# Side-chain changes in a minibinder against an AbiEi antitoxin domain protein

The target was an AbiEi antitoxin C-terminal domain-containing protein from an Actinomycetales bacterium, possibly a single domain of the full protein. Its site was a mostly helical surface of nonpolar side chains mixed with polar and basic ones.

Target sequence: MPAITRIEPADALLRHAHCDGSVRPGQRLPRDLEPATLAARILLDIRPGEVVCMQSAWLLHTRPAASLDGPVDVVGFGAATIRGNTRRYRFMVPDDDVTSVGGVRVTTAERTLVDLARLAPLPAAAQAIVTARAGLRTAGLDLDLLRATVAAQSGLRGIARARKLFGMLLPEALPGG

Starting 76-residue minibinder: QLYVELPFGDYRFYREDGEIRALDKNGNEVENFQALVNDDDAAAAADDDDVDDKVLRLAVGYVLFRTAYRAALRAQ

Co-folded model of the target and the binder:
């Protein structure tokens, strides 16, 4: 995936938006306080302790200037629900699979790819692998870590589908590939 | 007209009237192709053992065709 250009920490931008506590739900932020990055925009919608996952995590890793077209995908304790600005998933993410992008706690690129391959609608799952394939040489996906991530999810829902998709599109992610 | 064939030879893909369509190896239209690729259901309920290899190949082919088609448009 392409290198992420660092301009401003997302937490500094979010802190500026809340500097005096006067901004209320539904208020428009001043134009000069609009988030400069996808990460800064996501921080407006998530709660402390939530980990961004799935397509939202994939966008953070691959397209940091992208617009957010729907709810933010998160993992956290509690009921799996769709609330206005978040969609919550109930799968387990150990600390080794969590990283930070622009102040956002997010699944690693390798874990995110495997999560999408397991659980996303098929076109989105296939697209993520195609994108990863283009970026492996230039973008800093670690093939050994990806292989280990696939192996670590043996027995989880969706893993057989994920292995079939990797076998068709990125066999290097599989053992013996 | 752009056609894309998968390396595994089962399907060809093309675009007509703004829609992507698929043909099987006999040249027959794949039934319900748009329903298969436009399913908006969240993946959270997908079961590994129930995914049909035909559906996987169609979804992969759809994505590869879409990628090639978008690249061809940029080259114009």
């Amino acid at each position: 995936m392409p290198a992420i250009t660092r301009i401003e920490p997302a937490d500094a931008l979010l802190r500026h938006a809340h500097c005096d506590g006067s901004v209320r739900p539904g208020q428009r932020l001043p134009r000069d306080l609009e988030p400069a990055t996808l990460a800064a925009r996501i921080l407006l919608d998530i709660r402390p302790g939530e980990v961004v996952c799935m397509q939202s995590a994939w966008l953070l890793h691959t397209r940091p200037a992208a617009s957010l077209d729907g709810p933010v995908d998160v993992v956290g304790f509690g009921a799996a629900t769709i609330r206005g600005n978040t969609r919550r998933y109930r799968f387990m993410v150990p600390d080794d699979d969590v990283t930070s992008v622009g102040g956002v706690r997010v699944t690693t690129a390798e874990r995110t790819l495997v999560d999408l391959a397991r659980l996303a609608p098929l076109p989105a799952a296939a697209q993520a692998i195609v994108t990863a394939r283009a970026g492996l040489r230039t973008a800093g996906l670690d093939l050994d870590l990806l292989r280990a991530t696939v192996a670590a999810q043996s027995g989880l829902r969706g893993i057989a589908r994920a292995r079939k998709l990797f076998g068709m599109l990125l066999p290097e992610a599989l053992p013996g590939g | 007209q752009l056609y894309v064939e998968l390396p595994f030879g089962d399907y060809r893909f093309y675009r007509e009237d703004g829609e992507i369509r698929a043909l099987d190896k006999n040249g027959n239209e794949v039934e319900n192709f748009q329903a298969l690729v436009n399913d908006d259901d969240a993946a959270a309920a997908a079961d590994d053992d129930d995914v049909d290899d035909k559906v996987l190949r169609l979804a992969v082919g759809y994505v590869l065709f879409r990628t090639a088609y978008r690249a061809a448009l940029r080259a114009q």

Initially, binder helix 3 laid L56, A59, V60, Y62, V63 and L64 against a target patch that included L122, P123, L165, M168 and L169, while binder D53 formed a salt bridge with target K164. All structures and effects on binding described here came from computation, not experiment. Each mutant was made from, and compared with, the best design so far, called the baseline.

## F8H

Binder F8, in strand 1, rested against target M168. Replacing it with histidine was predicted to leave binding about the same. The smaller, more polar ring made no lasting target contact, suggesting that the phenylalanine's packing had contributed little. The baseline kept F8.

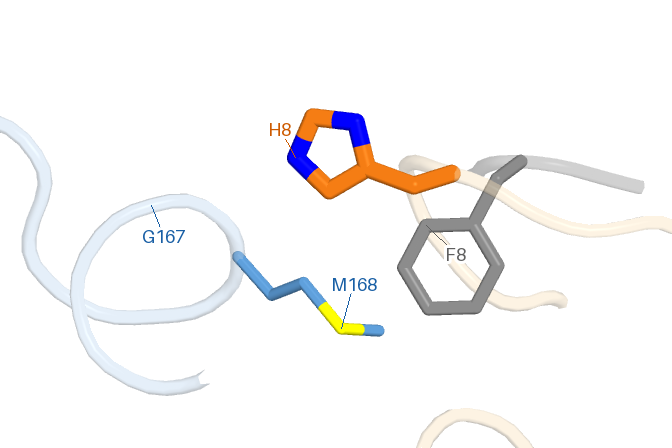
F8H beside target G167 and M168, with the old side chain in gray, the new one in orange and target residues in blue. Only one of the repeated predictions is pictured each time, with dashes for its possible hydrogen bonds; the discussion ignores those that don't recur across predictions.

## R66T

Threonine replaced binder R66, a helix 3 residue that hydrogen-bonded to target Q127. Predicted binding hardly moved, and the change was dropped. The short threonine only grazed Q127, so the arginine's bond appeared dispensable, perhaps because immobilizing a long, flexible side chain offset its benefit.

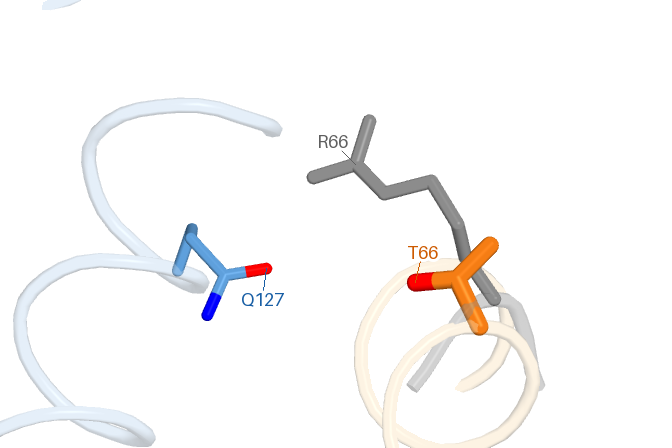
R66T shown with target Q127.

## A43Y

Binder A43, in helix 2, lightly brushed target L119, A120 and P121 before it was changed to tyrosine. The mutant was predicted to bind about as well as the baseline and was not kept. The ring settled against target L122 and the binder shifted, but the added packing apparently brought no net gain.

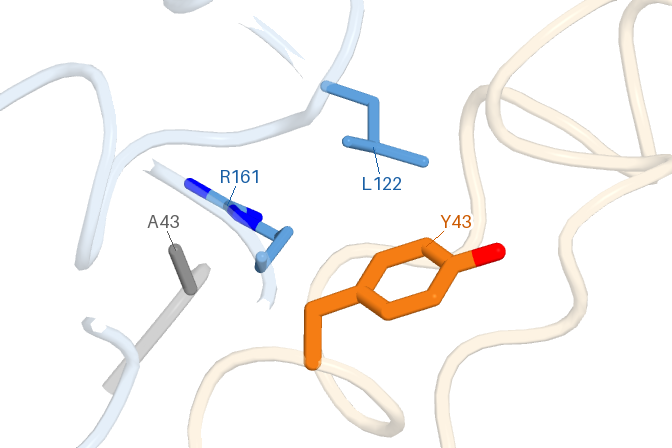
A43Y with target L122 and R161, the old binder superimposed on the new pose.

## F8Y

Changing binder F8 to tyrosine added a hydroxyl to the strand 1 ring that lay against target M168. This was predicted to strengthen binding, and the mutant became the baseline.

Y8 itself only skimmed M168. However, the binder moved, and its Y3 now packed against target I4 and formed a backbone-to-backbone hydrogen bond with target T5. The gain may therefore have come from the new pose. Simply loosening the M168 contact was an unlikely cause, since histidine had done that without benefit.

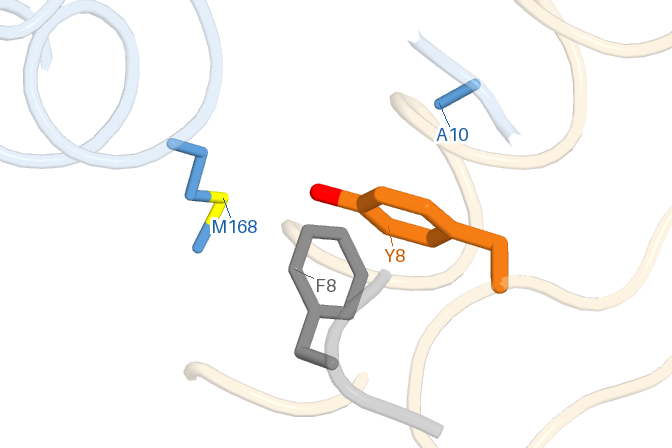
F8Y with target A10 and M168, the old binder superimposed on the new pose.

## L73K

Binder L73, in helix 3, had no stable target contact and was changed to lysine. The prediction showed essentially no effect on binding, so leucine stayed. The lysine was equally uninvolved with the target. Elsewhere, a backbone hydrogen bond linking binder A46 to target R157 disappeared at no evident cost.

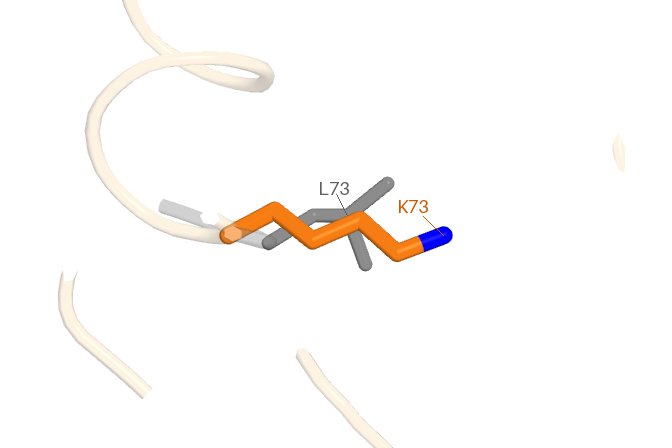
L73K, with no target residue near enough to be drawn.

## V37I

In helix 1, binder V37 made glancing contact with target P123. Isoleucine, one carbon larger, was predicted neither to strengthen nor to weaken binding appreciably, and was not adopted. It packed against P123 in a shifted pose, where binder A43 gained a backbone hydrogen bond to target R161 but binder Y3 let go of target I4 and T5. These gains and losses may have cancelled.

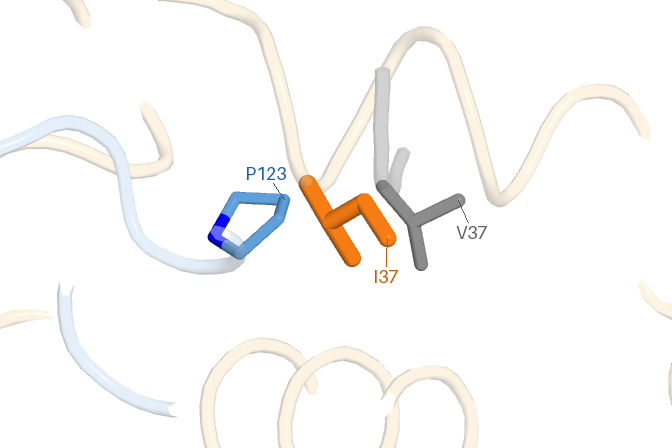
V37I shown with target P123.

## A43Y on the F8Y background

Tyrosine was tried again at binder A43, which in the current baseline had no persistent target contact. Predicted binding stayed about level, and alanine was retained. Y43 just reached target P121. As the pose shifted, binder D47 formed a salt bridge with target R157 while binder Y3 lost target I4 and T5, plausibly another even trade.

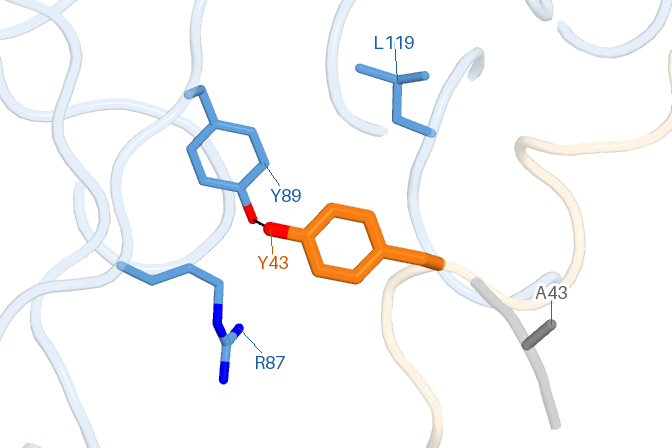
A43Y with target R87, Y89 and L119, the old binder superimposed on the new pose.

## A59K

Binder A59, whose methyl group sat against target L122 from helix 3, was changed to lysine. The change was predicted to weaken binding greatly and was discarded.

K59 still packed against L122, but the binder was displaced. Its V63 came away from target A126 and Q127, and its A46 lost the bond to target R157. New contacts, from binder V51 to target K164 and binder V60 to target L122, did not compensate. A long, charged side chain probably could not fit this close nonpolar approach without unseating the helix.

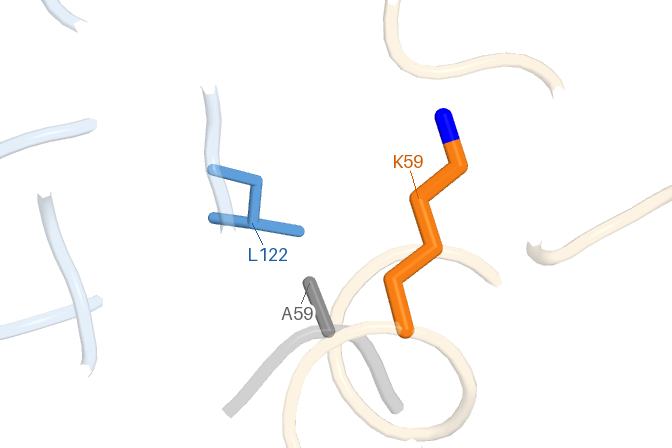
A59K shown with target L122.

## L56F

Phenylalanine replaced binder L56, a helix 3 residue nestled among target L122, K164, L165 and M168. A large weakening of binding was predicted, and the baseline stood. The ring touched all of those residues and target R161 too, but the pose moved and the bond from binder A46 to target R157 was lost. The rigid, bulkier ring likely fitted the hollow less well than leucine, despite its wider reach.

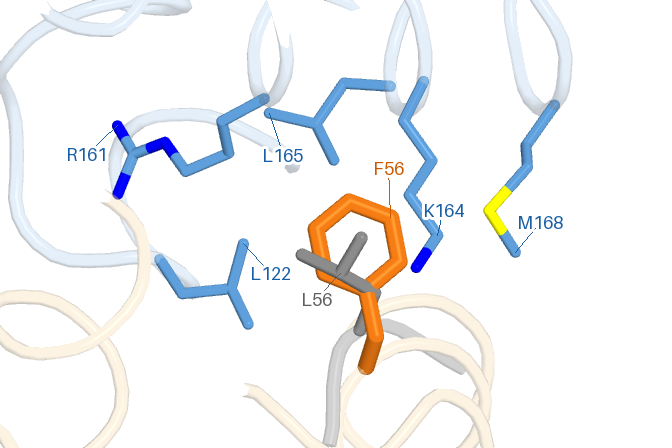
L56F among target L122, R161, K164, L165 and M168.

## L56S

The same binder leucine, surrounded by target L122, K164, L165 and M168, was next changed to serine. This was predicted to weaken binding, though less severely than phenylalanine, and L56 was kept.

S56 only brushed L122, K164 and M168. The binder shifted, losing the hydrogen bonds from its Y3 and A46 to target T5 and R157, respectively. A small polar residue presumably left the hollow underfilled. Together, the two mutants suggested that this position needed both nonpolar bulk and a suitable shape.

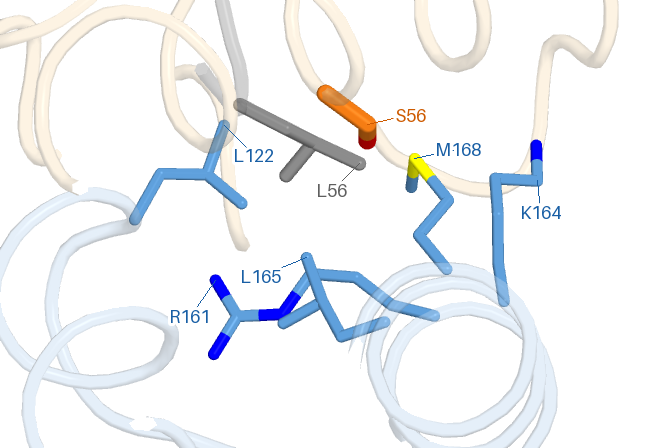
L56S among target L122, R161, K164, L165 and M168.

## D47Y

Binder D47, a loop residue without a regular partner on the target, was changed to tyrosine. Binding was predicted to be much as before, and the change was not carried forward. The ring made only marginal contact with target R118, probably too little to matter, and binder A46 again lost its bond to target R157.

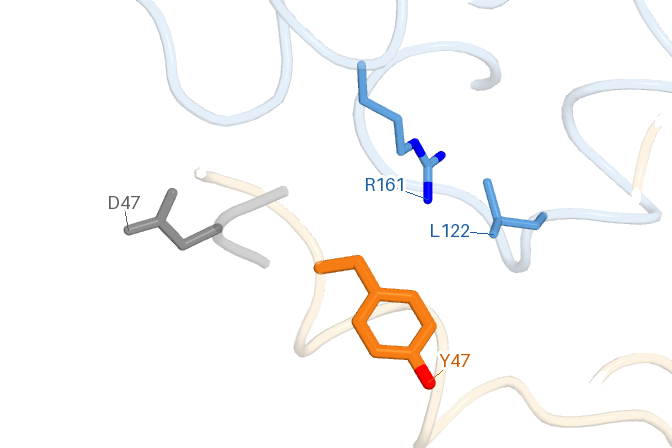
D47Y with target L122 and R161, the old binder superimposed on the new pose.

## R74M

Near the end of helix 3, binder R74 lightly touched target D20. Methionine in its place was predicted to weaken binding, so arginine remained. M74 had no lasting target contact, and the bond from binder A46 to target R157 was lost, as it had been in neutral mutants. The contacts thus explained little, although removing a positive charge near acidic D20 may have cost a longer-range attraction.

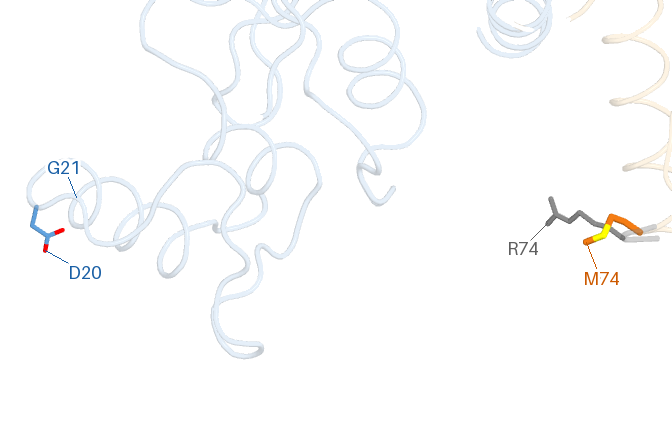
R74M shown with target D20 and G21.

## D48S

Serine replaced binder D48, a loop residue lying against target R161. The mutant roughly matched the baseline in predicted binding and was set aside. S48 kept the R161 contact and hydrogen-bonded to the backbone of target R118, while binder A46 lost its bond to target R157. The new bond may merely have offset the loss of a negative charge beside an arginine.

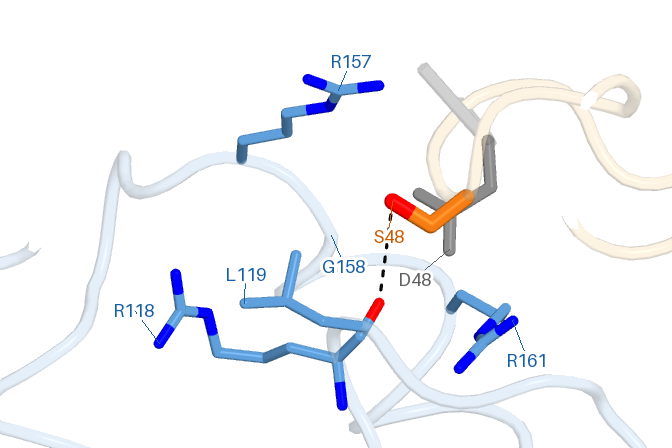
D48S with target R118, L119, R157, G158 and R161.

## T67N

Binder T67, in helix 3, was in slight contact with target Q127 and V130. Changing it to asparagine was predicted to strengthen binding, and this mutant, which also carried F8Y, became the baseline.

N67 formed a hydrogen bond with target Q127. Asparagine's amide reaches farther than threonine's hydroxyl and can both donate and accept, which probably suited the glutamine. The gain came despite the loss of the backbone hydrogen bonds from binder Y3 and A46 to target T5 and R157.

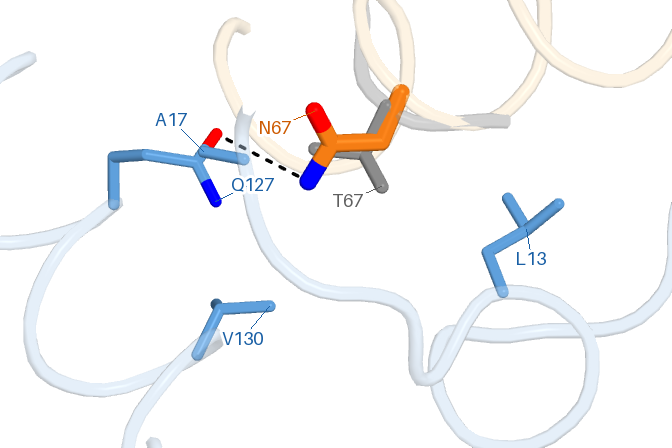
T67N with target L13, A17, Q127 and V130.

## N38T

Binder N38, in a loop and without a stable target contact, was changed to threonine. No appreciable difference in binding was predicted, and the baseline was unchanged. T38 grazed target P121 and P123, the pose shifted, and binder D49 lost its hydrogen bond to the backbone of target G158. These peripheral differences apparently had little net effect.

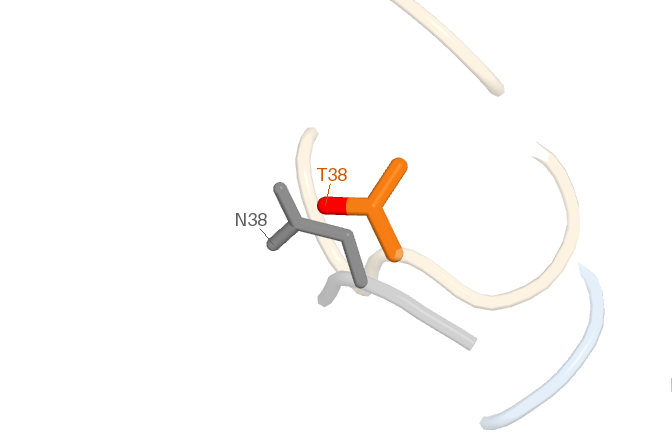
N38T, with no target residue near enough to be drawn.

## The final design

The best design combined F8Y and T67N. It was predicted to bind far more strongly than the starting design, through a confidently modelled interface.

Final sequence: QLYVELPYGDYRFYREDGEIRALDKNGNEVENFQALVNDDDAAAAADDDDVDDKVLRLAVGYVLFRNAYRAALRAQ

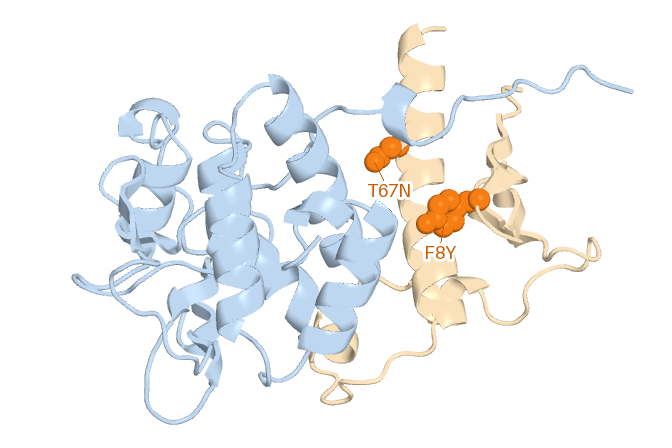
The whole final complex, with the target in pale blue, the binder in pale orange and the side chains that differ from the start as orange spheres.

## What the predictions favored

The predictions favored a binder helix with a closely fitted nonpolar face. Binder L56 filled the hollow formed by target L122, K164, L165 and M168, and small A59 sat against target L122. Binder V60 met target L169, Y62 covered target P123, and V63 lay across target P123, A126 and Q127. Binder V51 and R57 added packing against target R161 and M168, respectively.

Polar contacts flanked this core: acidic binder D53 paired with target K164, binder D49 bonded to the backbone of target G158, and the amide of binder N67 engaged target Q127. Of all these positions, only 56, 59 and 67 were varied, so the roles of the others rested on modelled contacts alone. Outside the core, the predictions preferred tyrosine at binder position 8, possibly through its effect on the pose, and arginine over methionine at 74.

The changes to avoid, by these predictions, were a long charged side chain at 59, an aromatic or small polar one at 56, and probably loss of the positive charge at 74. Extra peripheral contacts from binder positions 37, 38, 43, 47 and 48 brought no predicted advantage.